# Tuning a minibinder against adenosylcobinamide kinase

The target is adenosylcobinamide kinase from Actinomycetes: MVARAVLVTGGVRSGKSRHAEELLADAGHVTYVAPGPTPDVEQDPDWTARIEAHRARRPAHWATVEGHDLAAALAQAPSAVLVDCLGTWLTSTIDVAQAWEAPSDDVQALVEQALEGVVEAVRSHPGPVVLVTNEVGLGVVPVHRSGRLFRDLLGTVNQRVGQVCDEVHLVVAGRVLVL

The starting design is a 64-residue minibinder: MDESDFRVKLFAGGKPRWQNLEDVDENYREKLVEAVEDDNFDDSEIVEFVDSDGDAVIAIVSRV

Predicted starting complex, target first:
Amino acid sequence: MVARAVLVTGGVRSGKSRHAEELLADAGHVTYVAPGPTPDVEQDPDWTARIEAHRARRPAHWATVEGHDLAAALAQAPSAVLVDCLGTWLTSTIDVAQAWEAPSDDVQALVEQALEGVVEAVRSHPGPVVLVTNEVGLGVVPVHRSGRLFRDLLGTVNQRVGQVCDEVHLVVAGRVLVL
Amino acid sequence: MDESDFRVKLFAGGKPRWQNLEDVDENYREKLVEAVEDDNFDDSEIVEFVDSDGDAVIAIVSRV
């Protein structure tokens, strides 16, 4: 049985993004969803040119959607979806809510509410979905509050998304462990 | 490698914000430049590292 929803995870330099793209190499139309960076770079006149150059590196039949609302992007995509990545989705979600300095429980509640929409959108999407994330927390605990918050919340995001995916692929040392 | 192709979200103090790699404080910049100089860096990476003061830091580096 071919897996419909796959979460691809790994560490720095694992090859996880390339693996995710390869899972969809034979798909027809693919919607590539890039949830961040947040467009607060109004003083960067080259922003459009950089986005266009980045799009040119992907197969021509892939469409690019940029924006923080991952649930909407999944609901609107006509066929296969590649999300790169859940880390940028997480930080963009907190950015849009302007919640980085809110109490940690409030940030967690906000993120879990947004995540419920993403999980449902993954579950209900009729075509293939591949989502890229990182494994975090195998190193030392970050010294700054925002880093600890991001690390802990990404762990929660990865667990919740993984629970609704058919497979989780861990990319380690150029190899793939299917869970 | 062209540093203008990369944005960094650094979780170090205050409110995290996206900034150009070339504008990142020297305390963090060397480790982040090392991460993007890998021939296998394509998209976004979450980088956990120790800064020049010995403090554990996390950042997102994205190619744009």

The site has a basic edge at target Arg13 and Lys16, a patch around Pro37, Trp47 and Thr88, and a largely nonpolar surface formed by Trp100, Phe150 and the loop from Asn134 to His144. The binder lies across it mainly with its strands and loops. All structures and binding outcomes here are computer predictions, with nothing measured. Each trial mutates the best design so far, called the template, and is compared with it.

## The binder's loops and strand face

In trial 1, the binder is changed by A12S and G13Q, with no net effect on predicted binding. Both loop positions largely give up target His144, while binder Ser12 gains a backbone hydrogen bond to target Ser146. The exchange may be roughly even, and the template stays as it is.

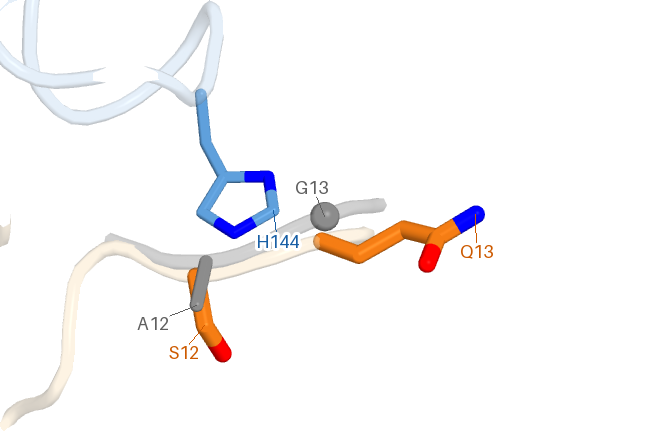
A12S and G13Q beside target His144, with old side chains in gray, new ones in orange and target residues in blue. These views use one predicted model apiece and draw its polar contacts as dashes; the text follows the consensus of the predictions, so the two can differ.

Binding after K9N and D43N, in trial 2, is predicted to be weaker. Binder Lys9 forms a salt bridge with target Asp95 and a hydrogen bond with Thr91, whereas the shorter asparagine scarcely reaches either. D43N removes a negative charge near target Glu21 and Asp84, which should be favorable, so the lost lysine is the likelier cause.

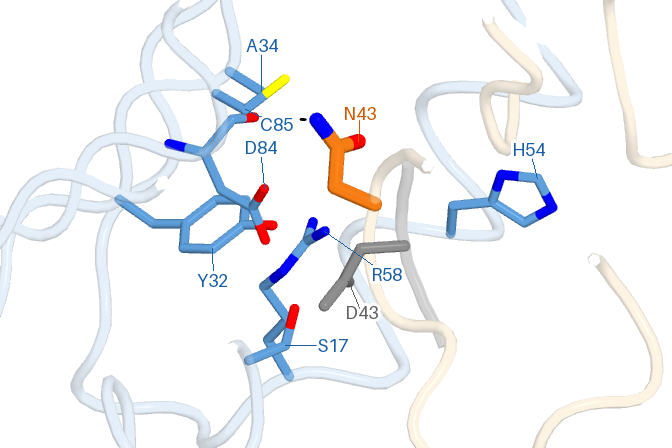
D43N among target residues including Ser17, Tyr32, His54 and Asp84.

In trial 3, S4M, W18N and E34W sharply lower predicted binding. Binder positions 4 and 34 keep their backbone hydrogen bonds to target Arg50 and Arg13. The broad indole of binder Trp18, however, rests against target Pro37, Thr38 and Thr88, and asparagine finds no lasting contact. That loss probably contributes.

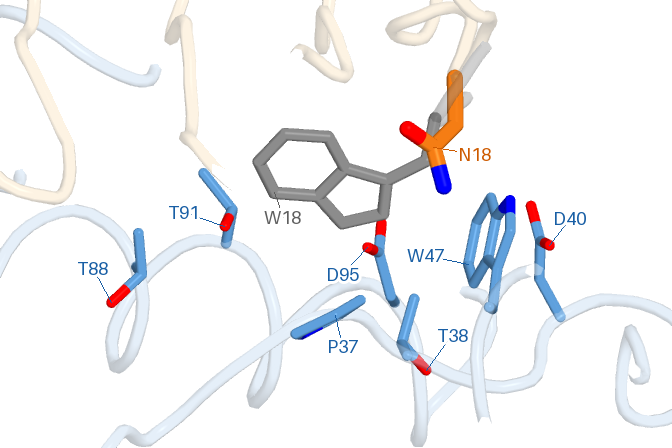
W18N with target Pro37, Thr38, Trp47 and Thr88.

In the I46V and A56V variant of trial 4, the modelled interaction is preserved. Binder Val46 retains target Asn134 and Phe150, adding contact with Val136 and a backbone hydrogen bond to Asn134. Binder Val56 reaches target Pro142 as well as Val140. The added contacts bring no clear benefit, and the pair is not adopted.

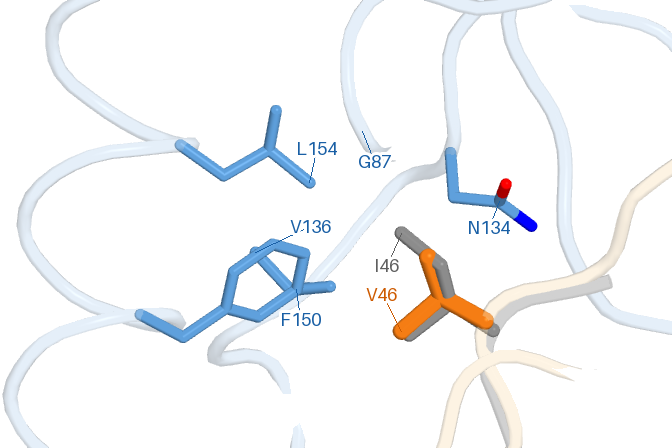
I46V beside target Asn134, Val136 and Phe150.

## The basic edge and the rim of the site

Trial 5 changes the binder by S44T and E45D, and what follows is an enhancement of predicted binding. Binder Asp45 keeps the glutamate's salt bridge to target Lys16, and also touches Val12 and hydrogen bonds to Asn134 and the Arg13 backbone. Being one methylene shorter may seat the carboxylate better among these donors. Binder Thr44, like the serine, only grazes the target. Both mutations enter the template.

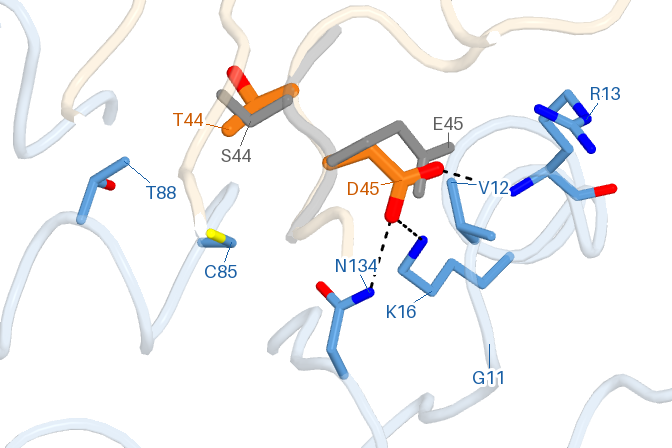
E45D and S44T with target Val12, Arg13, Lys16 and Asn134.

Predicted binding after G13R, D42G and A56L, in trial 6, is weaker. Binder position 13 loses its backbone hydrogen bond to target His144, and position 42 loses contact with target Ser17. Binder Leu56 spreads over target Val140, Val141 and Pro142, but nearby binder Ile58 leaves target Gly147. Lost loop contacts or crowding by the leucine could be responsible.

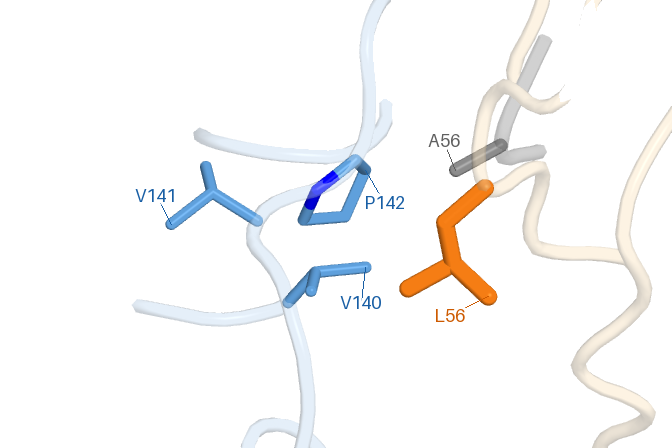
A56L against target Val140, Val141 and Pro142.

In trial 7, R7K and V64Y keep computed binding steady. Binder Lys7 adds contact with target Pro37 and a salt bridge to Asp44, but remains a positive charge near Arg50. Binder Tyr64 leans on target Pro37 and His54, which valine only brushes. Meanwhile binder Ile58 loses target Val136, perhaps offsetting these gains. Neither mutation is kept.

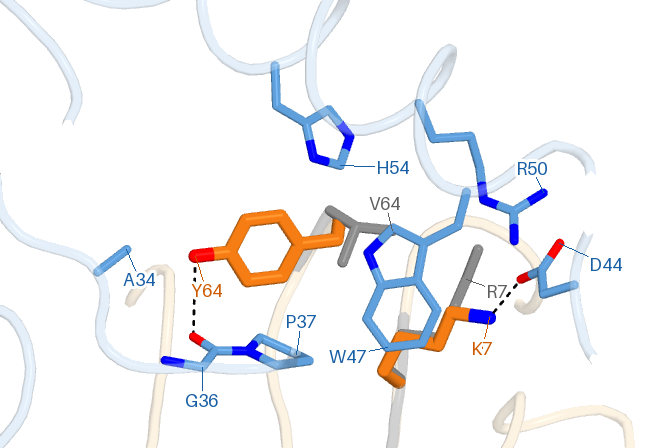
V64Y and R7K near target Pro37, Asp44, Trp47, Arg50 and His54.

## The nonpolar surface and its neighboring loops

In the W18K, E48V and I58N variant of trial 8, the predicted interaction is greatly weakened. Binder Lys18 keeps none of the tryptophan's contacts with target Pro37, Trp47 and Thr88, and binder positions 48 and 58 both release target Val136. Binder Asn58 gains a hydrogen bond to the target Gly147 backbone but loses Phe150. A polar bond seems poor compensation for so much nonpolar contact.

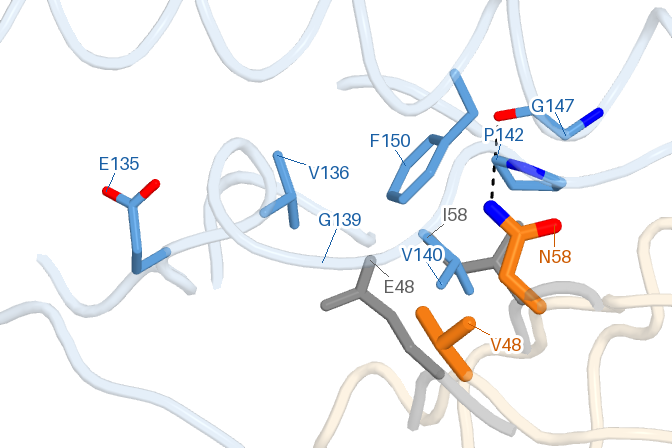
I58N and E48V with target Val136, Val140, Pro142, Gly147 and Phe150.

In trial 9, the binder is changed by F11A, W18Y and I46R, and predicted binding is severely impaired. No reliable bound arrangement emerges, so the new contacts are unknown. In the template, binder Phe11 and Ile46 both meet target Phe150. Removing a ring and introducing a charge there is plausibly costly, although the change at binder position 18 may also matter.

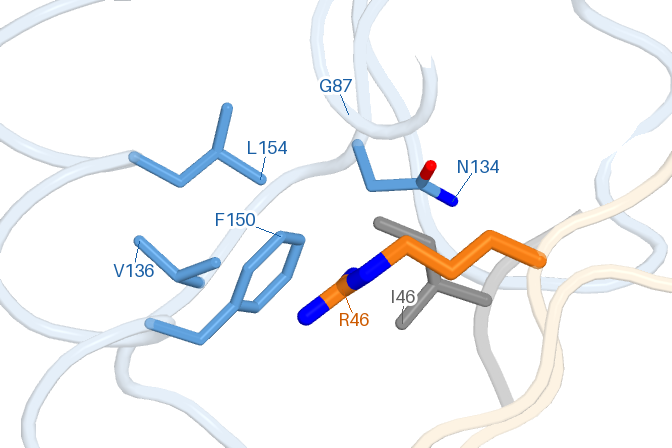
I46R shown with target Asn134, Val136, Phe150 and Leu154.

Binding after G14P and I46V, in trial 10, is predicted to be stronger. Binder Gly14 only skims target Ser146, whereas proline rests against Glu101 and may also stiffen the binder's loop. Binder Val46 meets target Asn134, Val136 and Phe150 just as isoleucine does. Together with trial 4, this points toward the proline, though neither trial isolates it. Both mutations are carried forward.

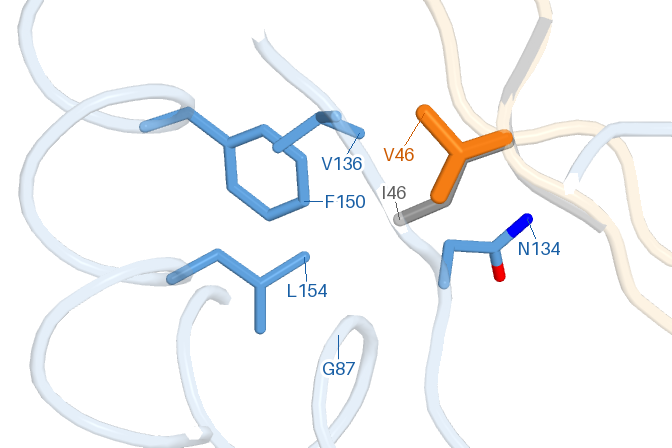
I46V among target Gly87, Asn134, Val136, Phe150 and Leu154.

In trial 11, Q19L, F41M and A56G raise predicted binding. Binder Met41 lies against target Arg18, where phenylalanine offered only slight contact with Arg13, and binder Ala35, Asn40 and Asp42 now engage that same Arg13. Binder Gly56 gives up target Val140 but keeps its backbone hydrogen bond with Val143. Binder position 19 has no lasting contact before or after. A better fit at the basic edge may explain the gain, and all three mutations join the template.

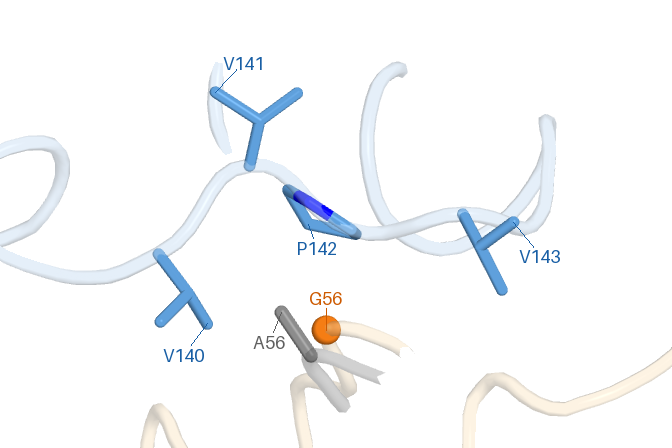
A56G beside the target loop from Val140 to Val143.

## Aromatic contacts and charge pairs

In the D5E, F11P and D45K variant of trial 12, the modelled interaction is much weaker. Binder Pro11 touches target His144 but abandons the phenylalanine's site at Trp100, Ser146, Gly147 and Phe150. D45K reverses the charge facing target Lys16 and leaves no stable contact. At binder position 5, the salt bridge moves from target Arg50 to Arg57. The lost ring and the charge reversal are both plausible causes.

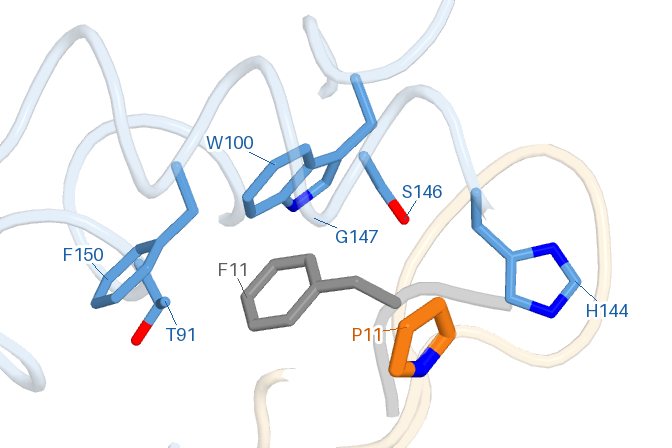
F11P with target Trp100, His144, Ser146, Gly147 and Phe150.

Trial 13 changes the binder by S4W and D38H, and what follows for predicted binding is impairment. Binder Trp4 loses the backbone hydrogen bond to target Arg50, and binder His38 loses the aspartate's faint contact with target Arg13. These small changes explain the result only partly, although removing an acid near the basic edge may weaken electrostatic attraction.

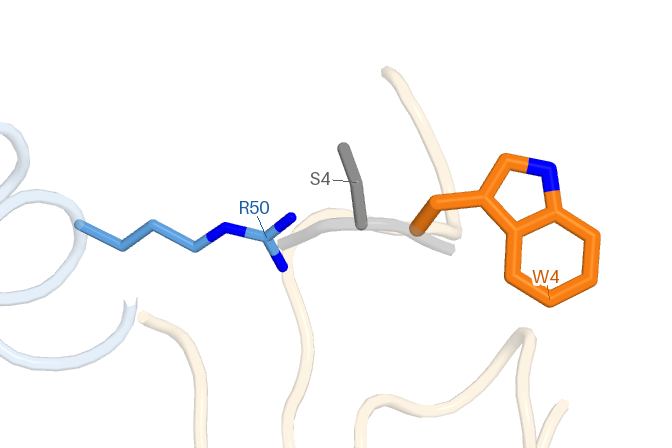
S4W near target Arg50.

Computed binding after F11A and A12G, in trial 14, is far weaker. Binder Ala11 makes backbone hydrogen bonds to target Ser146 and Gly147, but its methyl group cannot replace a ring against Trp100 and Phe150. Binder Pro14 and Lys15 also leave target Glu101. Since binder position 12 is marginal either way, the missing ring is the likelier cause, though glycine could loosen the loop too.

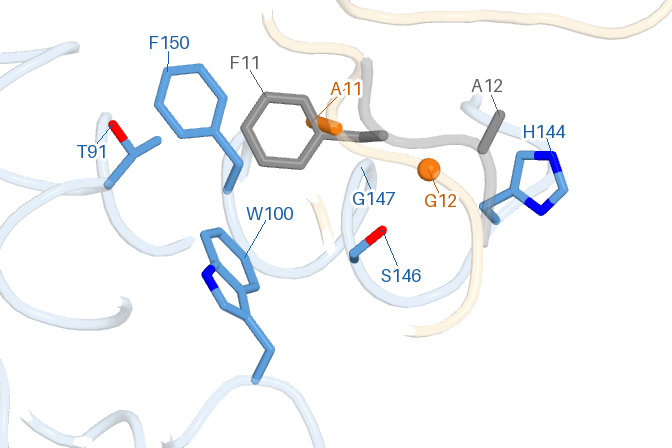
F11A and A12G beside target Trp100, His144, Ser146 and Phe150.

In trial 15, S4Y and W18N lower predicted binding. Binder Tyr4 keeps the backbone hydrogen bond to target Arg50, while binder Asn18 loses target Pro37 and Thr88. Binder Arg7 also loses its salt bridge to target Asp44. The drop is smaller than in trial 3, but again suggests that this patch suits a large ring.

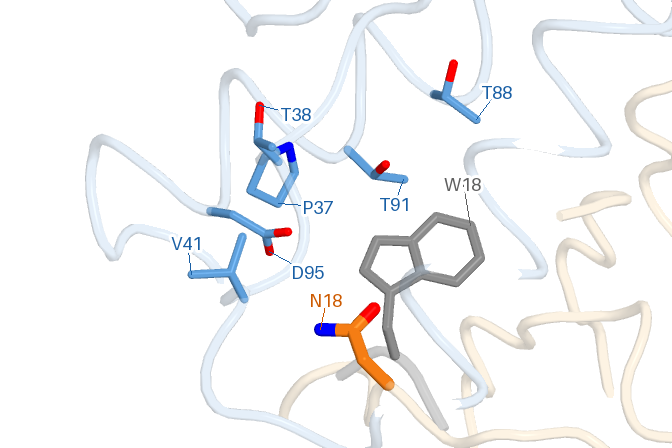
W18N near target Pro37, Thr38, Thr88 and Thr91.

In the F11Y, P16K and F49I variant of trial 16, the predicted interaction is greatly weakened. Binder Tyr11 keeps the ring contacts and adds a hydrogen bond to target Thr91. Binder Lys16 retains target Trp100 but loses Ser146, and binder position 49 stays peripheral. The contacts do not account for so large a fall. The loop may depend on proline's rigidity, or the added hydroxyl may fit poorly.

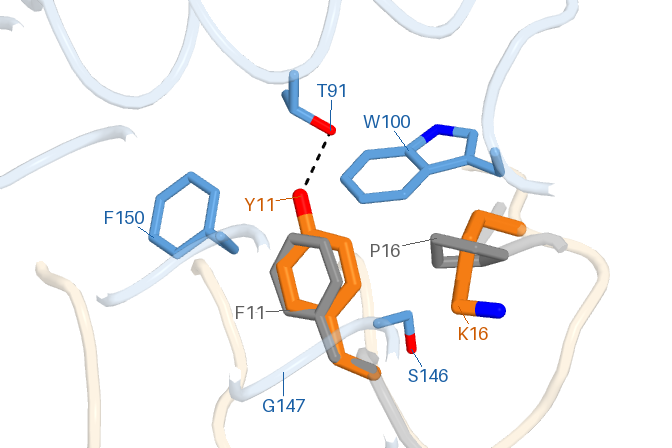
F11Y and P16K with target Thr91, Trp100, Ser146 and Phe150.

In trial 17, the binder is changed by D45F and G56F, and a large impairment of predicted binding follows. Binder Phe45 can form neither the salt bridge to target Lys16 nor the hydrogen bond to the Arg13 backbone. Binder Ala35, Asn40 and Asp42 also lose their contacts with target Arg13. Binder Phe56 gains target Val140 and Pro142, so disruption of the basic edge seems the simpler explanation.

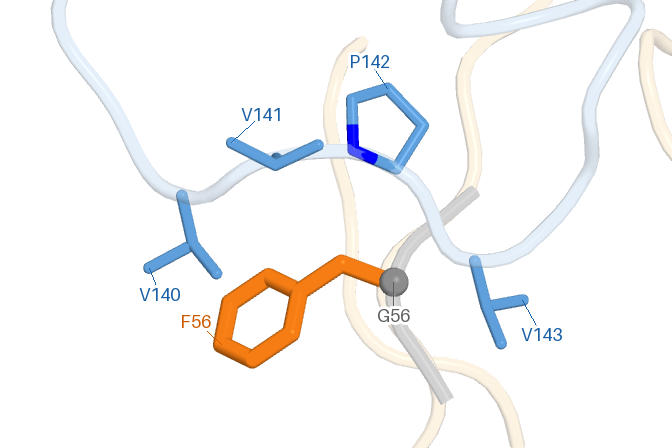
G56F alongside target Val140, Val141, Pro142 and Val143.

Predicted binding after D5Y and F11H, in trial 18, is about the same. Binder His11 keeps a flat ring against target Trp100 and Phe150 and adds hydrogen bonds to Ser146 and Gly147. Binder Tyr5 trades the salt bridge with target Arg50 for simple contact. Histidine appears a workable substitute, unless the two mutations offset each other. The template is unchanged.

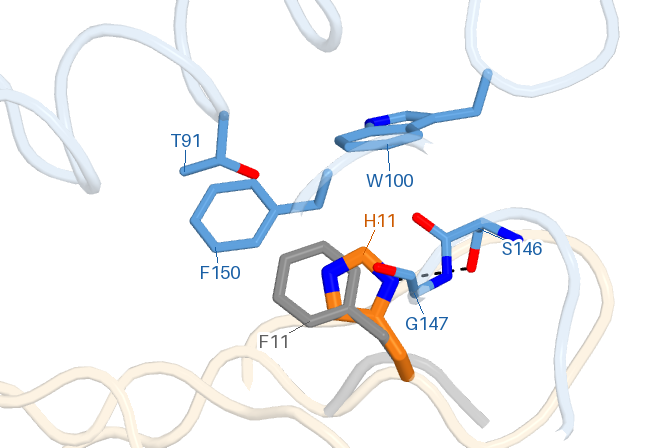
F11H among target Trp100, Ser146, Gly147 and Phe150.

## The whole interface

The best design is the template from trial 11, carrying G14P, Q19L, F41M, S44T, E45D, I46V and A56G. It is predicted to bind far better than the starting design, and its interface is modelled with confidence.

Its sequence is: MDESDFRVKLFAGPKPRWLNLEDVDENYREKLVEAVEDDNMDDTDVVEFVDSDGDGVIAIVSRV

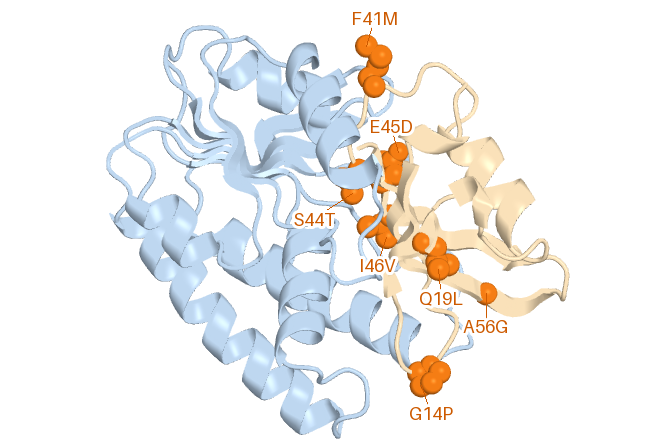
The final complex, with the target in pale blue, the binder in pale orange and side chains that differ from the start as orange spheres.

Because every trial combines mutations, the preferences of single positions are inferences. The predictions favor a compact aromatic ring, phenylalanine or perhaps histidine, at binder position 11 against target Trp100 and Phe150, with prolines at binder positions 14 and 16. They favor binder Trp18 over target Pro37 and Thr88, and aliphatic side chains at binder positions 46, 58 and 60 around target Phe150. Binder position 56 pairs with target Val143 through its backbone, so glycine suffices.

Among polar contacts, the predictions favor binder Asp45 facing target Lys16, joined in the final model by binder Asp42, which also hydrogen bonds to the target backbone from Arg13 to Ser17. They likewise favor binder Lys9 opposite target Asp95. They argue against removing the rings at binder positions 11 and 18, replacing the acid at 45 with a basic or aromatic residue, and putting charged or polar groups at 46 and 58.